# Strand and helix: a minibinder against a sulfur carrier protein

Our target was the sulfur carrier subunit of molybdopterin synthase from the TACK group of archaea. The site consisted mostly of beta strands, including a hydrophobic one at the end of the chain, together with a few loop residues.

Target sequence: MVDCVHVDVVFVQEFLEEIGKHKLTLCIPRNRATVKDLIEYLDSKLKPGFKNLILDDSGNVRYPISIMVNGRRIDFLEGLDTRLKEGDRVCFSPRALFVV

The starting design was a 74-residue minibinder: SFTERVVPFEMEGFTDARIRVVRVDGRAFLIPSARRDGRTYIMISKFPPNARDLPGLMRRAIRNLKELVSALDN

Structure prediction before any mutation:
């Protein structure tokens, strides 16, 4: 029926406080498994209002929030359209973080 | 005008762990960084140029880097 992708999600600092959990493993429908889809999934299934914490009214990531997939900023990938794969780790940081 | 102060700190398992205090054209930044396994982890935070407790702000910025790196590892 639903084929899903298991994604590990990490929340730190203010996002940990907002969500109440440091880490989650989620089963995201494979046909809706972008970073944007993950944000919408979290907003609808876990914490109403989470999307508005991350994205502005134009759908852009709010400064200074950093989103990383497997330690790489999505700015260096496909942004919010970055596709997630089985076992990917996504980190939501409320502060500017760079790994180079 | 540009000024920079570099202060090392200890971070287990990392090398080149240091925090830069940068002042440029009336703006001020705290930039902790550390290196592990060929990767450099860097945070950038603005702070008030005339902050009264700079040592406290530096400690907090270092702690924030350690927490974020730990979250990425786990």
């Amino acid at each position: 029926m639903v084929d899903c992708v298991h994604v590990d999600v990490v929340f730190v600092q203010e996002f940990l406080e907002e969500i109440g959990k440091h880490k989650l493993t989620l089963c995201i429908p494979r046909n809706r498994a972008t970073v944007k889809d993950l944000i919408e999934y979290l907003d609808s299934k876990l914490k109403p209002g989470f999307k508005n914490l991350i994205l502005d009214d134009s759908g852009n990531v709010r400064y200074p929030i950093s989103i990383m997939v497997n330690g790489r900023r999505i700015d260096f990938l496909e942004g919010l359209d970055t596709r997630l794969k089985e076992g990917d780790r996504v980190c939501f940081s409320p502060r500017a973080l760079f790994v180079v | 005008s540009f000024t920079e102060r570099v202060v090392p700190f200890e971070m287990e398992g990392f090398t080149d762990a240091r925090i830069r205090v940068v002042r440029v054209d009336g703006r001020a930044f705290l930039i902790p960084s550390a290196r592990r396994d060929g990767r450099t982890y860097i945070m950038i935070s603005k702070f008030p140029p005339n902050a009264r407790d700079l040592p406290g702000l530096m400690r907090r910025a270092i702690r924030n880097l350690k927490e974020l790196v730990s979250a990425l590892d786990n």

The binder's fourth strand paired with target F98 and V100 through backbone hydrogen bonds, while its helix lay across target V12, Q13, M68, C91, S93, R95 and L97. Each variant was made from, and compared with, the best design so far, which I'll call the reference. Nothing here was measured; both structures and binding effects were computational predictions.

## The helix face and its neighboring strand

Let's begin with M43V+L68Y. On the binder's strand, M43 rested against target R95 and L97, and on its helix, L68 touched target V12, S93 and L97. Introduced into this binder, the pair was a setback for predicted binding. The variant could not be placed reliably on the target, and neither substitution could be blamed alone.

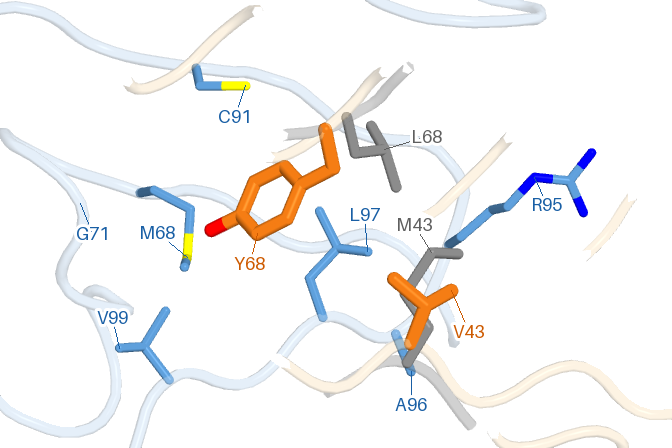
M43V+L68Y near target M68, C91, R95 and L97, with old side chains in gray, new ones in orange and target residues in blue. These views use one predicted model apiece and draw its polar contacts as dashes; the text goes by what most predictions agree on, which may be fewer bonds.

A71F enlarged a small helix residue that sat against target V12. The modelled interaction between the target and this variant suffered. No convincing complex emerged, perhaps because the ring needed more room than the gap between helix and target offered.

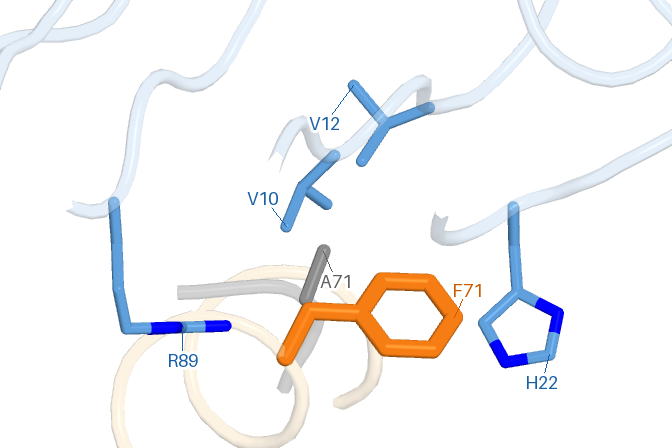
A71F beside target V10, V12, H22 and R89.

L68P replaced the leucine lying on target V12, S93 and L97. The prediction marked it as affinity-reducing, with no dependable binding arrangement. Proline lacks the backbone NH that a helix uses for hydrogen bonding, so it may have distorted this part of the binder.

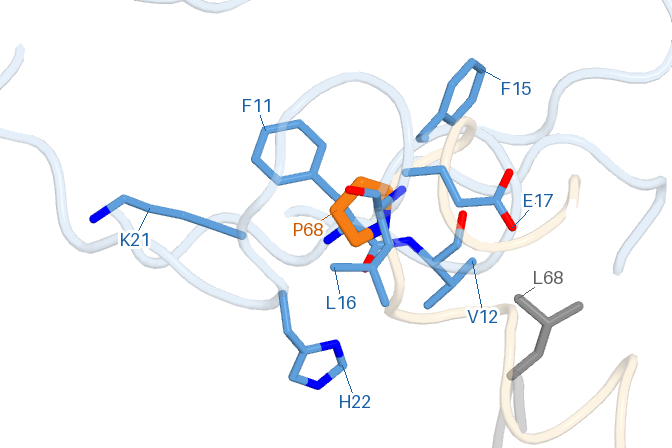
L68P, overlaid on the reference pose, with target F11, V12, F15 and H22.

## The strand along target R95 to F98

I42T changed a residue whose backbone was hydrogen-bonded to that of target F98. Now, here predicted binding stayed about where it was, and the reference stood. Threonine kept the backbone bond, while target L97 lost contact with binder M43 and gained it with binder L72. Threonine and isoleucine both branch at the beta carbon and suit strands, which probably preserved the pairing.

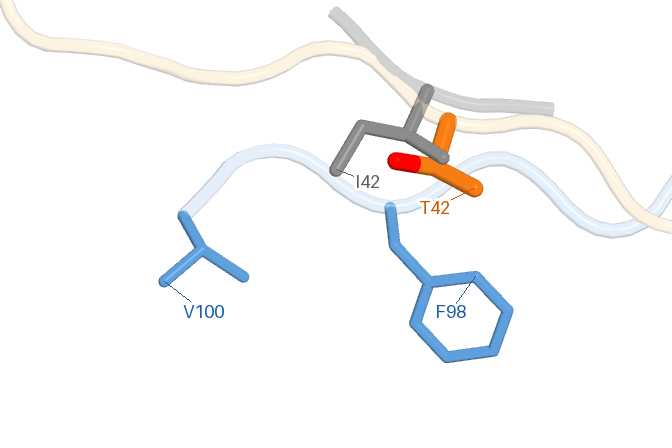
I42T beside target F98 and V100.

Next door, M43L replaced the methionine touching target R95 and L97. This substitution was a large improvement for predicted binding, and the variant became the reference. L43 touched only target R95, which binder L68 now reached as well. The shorter, less flexible leucine may have helped strand and helix settle around that arginine, though the contacts hardly explained the size of the gain.

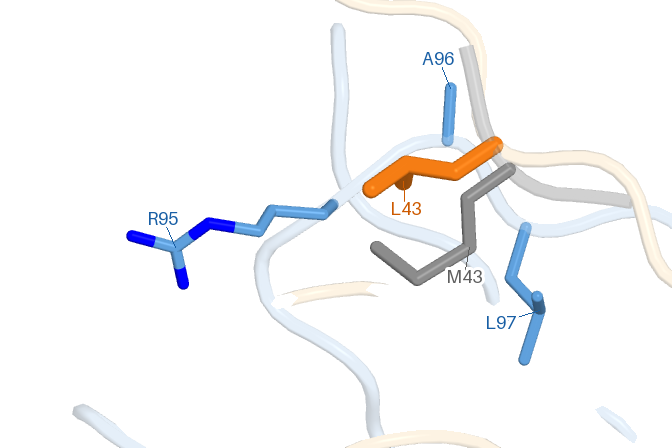
M43L with target R95, A96 and L97.

## Around target V12 and Q13

On this background, A71F again replaced the alanine facing target V12. The computed interaction suffered badly. No reliable complex formed in the model, suggesting that the leucine on the strand had made no room for a ring here.

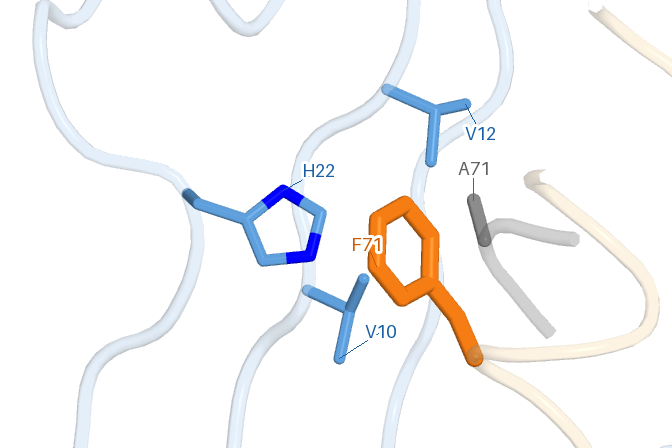
A71F near target V10, V12 and H22.

T40W+A71W brought in two tryptophans. Binder T40 had paired its backbone with target V100, and binder A71 had touched target V12. The predicted verdict was strongly affinity-reducing, and the binder's position became uncertain. Crowding at position 71 would fit the phenylalanine results, but this variant did not separate the two substitutions.

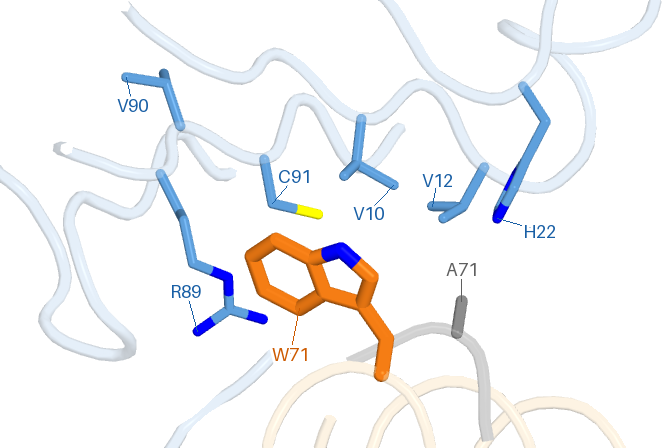
A71W among target V10, V12, H22, R89 and C91.

L43M+N64R restored methionine where leucine touched target R95, and replaced a helix asparagine that hydrogen-bonded to target Q13 and also leaned on R95. When it came to this pair, predicted binding got much worse, with no trustworthy placement. Undoing the favorable leucine could have been enough, although an arginine near target R95 might have added charge repulsion.

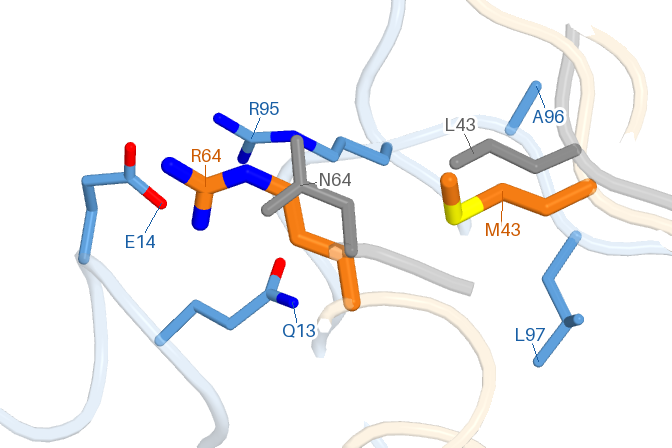
L43M+N64R with target Q13, E14, R95 and L97.

What about A71I, with a branched aliphatic side chain in place of the methyl group on target V12? It was a major setback for predicted binding, leaving no clear bound arrangement. The likely trouble at this position was therefore bulk, whether aromatic or not.

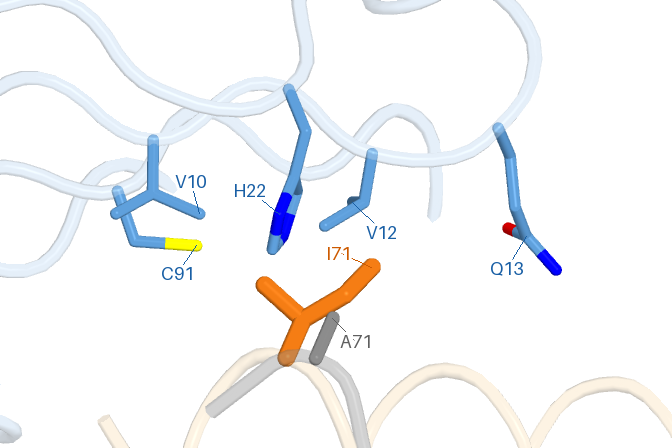
A71I, superimposed on the reference pose, near target V10, V12, Q13 and C91.

L65S+L68G shrank two helix leucines. L65 had only grazed target L97, whereas L68 had touched target V12, Q13, R95 and L97. The modelled interaction suffered heavily, and the binder found no convincing seat. Glycine removes the side chain and tends to loosen helices, but the serine may have contributed too.

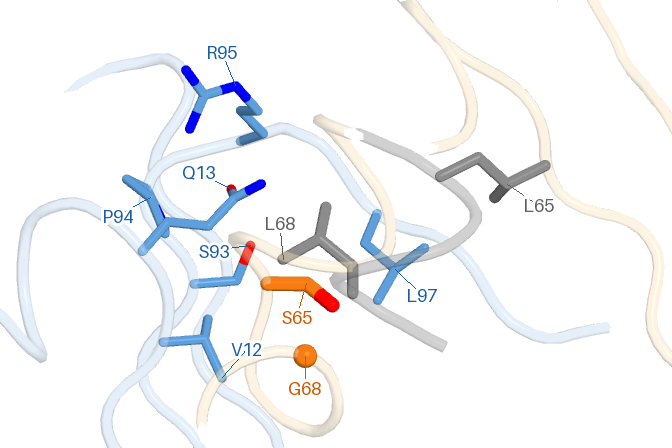
L65S+L68G, laid onto the reference pose, with target V12, Q13, R95 and L97.

## The strand beside target V99 and V100

R39Q+D73L removed two charges from the binder. R39 had lain against target V99, while D73, on the helix, had no lasting contact with the target. The pair was predicted to be affinity-enhancing, and both joined M43L in the reference. Q39 still touched target V99, L73 likewise found no steady partner, and binder T40 now nestled against target V100. A neutral side chain may have suited this hydrophobic strand, or leucine may have stabilized the helix; neither could take the credit alone.

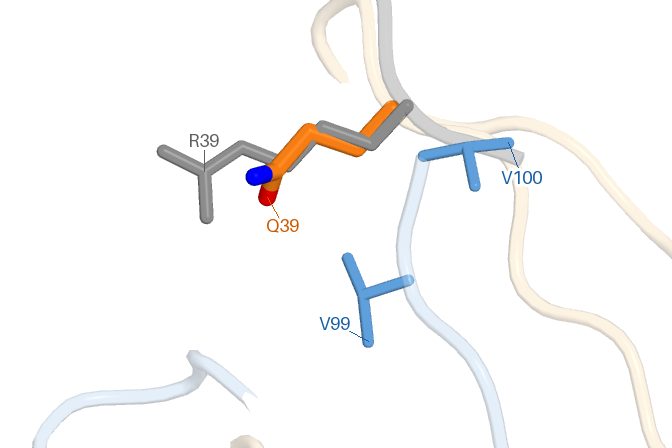
R39Q beside target V99 and V100.

Q39E+T40W changed the glutamine on target V99 and the threonine that both touched and hydrogen-bonded to target V100. Now, with this pair, computed binding stayed roughly where it was, so neither was carried forward. The new residues kept all those contacts, probably because backbone pairing tolerated varied side chains. That also made A71W the likelier culprit in the double-tryptophan variant.

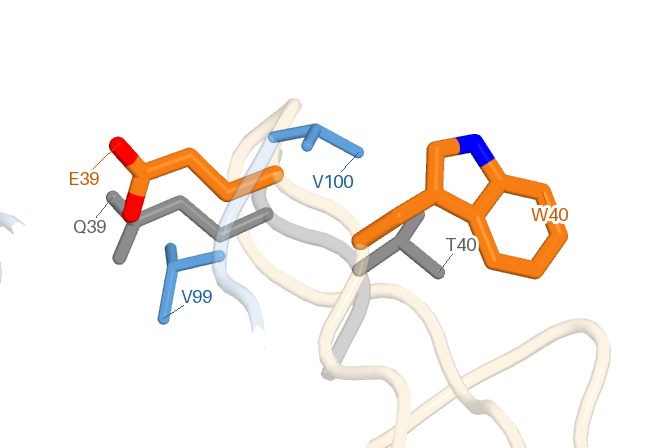
Q39E+T40W alongside target V99 and V100.

## The middle and end of the helix

L68N put a polar amide where leucine now touched target V12, Q13 and R95. Introduced into this binder, it was an improvement for predicted binding and joined the reference. N68 hydrogen-bonded to target Q13 and S93 and rested against target R95 and L97, while binder N64 lost its contact with R95. Asparagine is close to leucine in size, so it plausibly kept the space filled while satisfying polar neighbors that leucine could only touch.

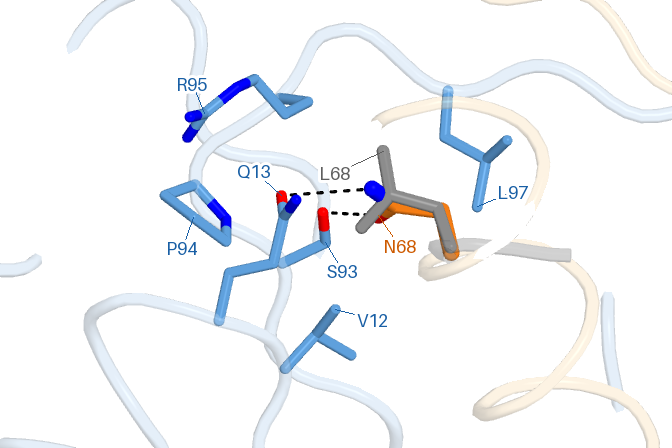
L68N among target V12, Q13, S93, R95 and L97.

In T40I+L72D, the old threonine had paired with the backbone of target V100. The old leucine had lain on target M68 and C91, with its backbone hydrogen-bonded to target R89. The predicted interaction suffered severely, and no credible complex remained. Since position 40 had tolerated tryptophan, the likelier cause was a charge pressed against a hydrophobic patch, though aspartate was not tested alone.

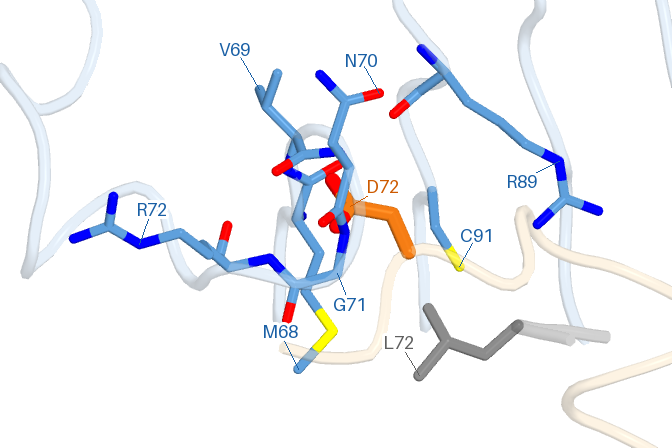
L72D, overlaid on the reference pose, near target M68, G71, R89 and C91.

L72V shortened that same leucine on target M68 and C91 while keeping it hydrophobic. The computed verdict was affinity-reducing. Valine retained the backbone bond to target R89 but lost both side-chain contacts, suggesting that this position needed reach as well as hydrophobicity.

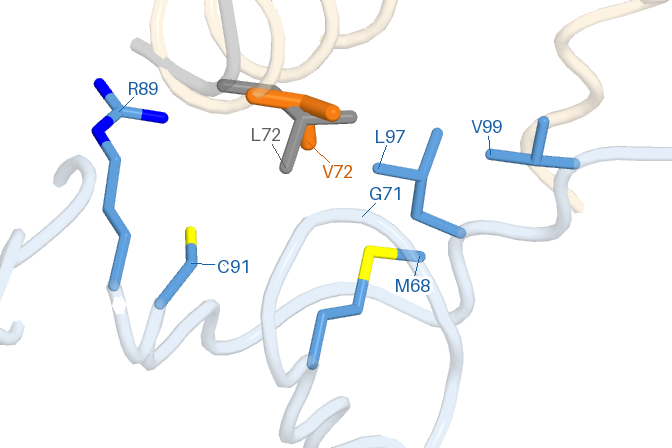
L72V with target M68, R89, C91 and L97.

## The center of the paired strand

I42E+L43Q made two neighbors polar: I42 had paired with the backbone of target F98, and L43 had touched target R95. When it came to this variant, predicted binding got far worse, with no dependable placement. Glutamate may have been a poor neighbor for target F98, or glutamine a poor stand-in for leucine, and the pair left that open.

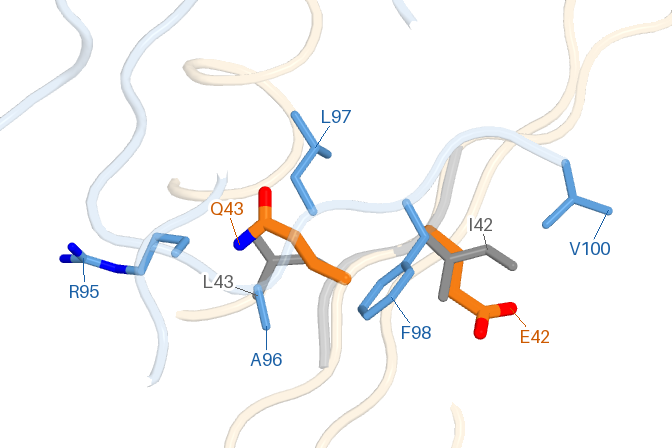
I42E+L43Q, superimposed on the reference pose, with target R95, L97, F98 and V100.

## The whole interface

The best design carried R39Q+M43L+L68N+D73L. It ranked far above the start in predicted binding, and its interface was modelled with confidence.

Its sequence was: SFTERVVPFEMEGFTDARIRVVRVDGRAFLIPSARRDGQTYILISKFPPNARDLPGLMRRAIRNLKENVSALLN

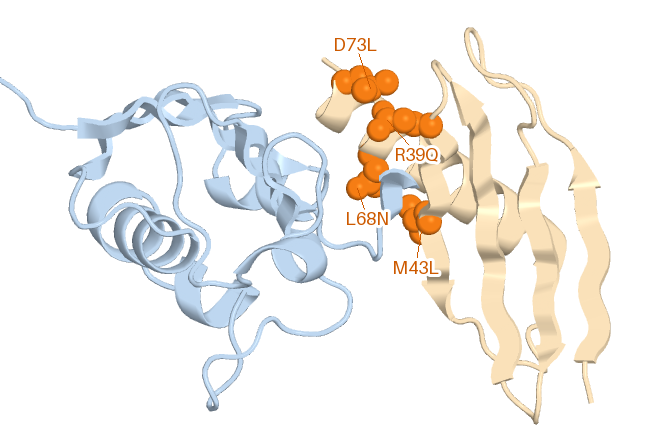
The final complex, with the target in pale blue, the binder in pale orange and the side chains of R39Q+M43L+L68N+D73L as orange spheres.

So what did this target want? The predictions favored a binder strand whose backbone at positions 40, 42 and 44 paired with target V100, F98 and A96, with binder Q39 and Y41 against target V99. Positions 39 and 40 tolerated some variety, and position 42 accepted isoleucine or threonine. At position 43, leucine against target R95 was much preferred to methionine. Q39 and L73 were favored as a pair.

On the helix, the predictions favored polar residues at 64, 67 and 68 around target Q13, with the direct evidence coming from N68, which also reached target S93. They favored a small alanine at 71 against target V12, and a leucine at 72, long enough to reach target M68 and C91. They argued against bulk at 71, proline at 68 and a shorter side chain at 72. Less certainly, because the evidence came from paired substitutions, they also argued against glycine or tyrosine at 68, arginine at 64, and a negative charge at 42 or 72.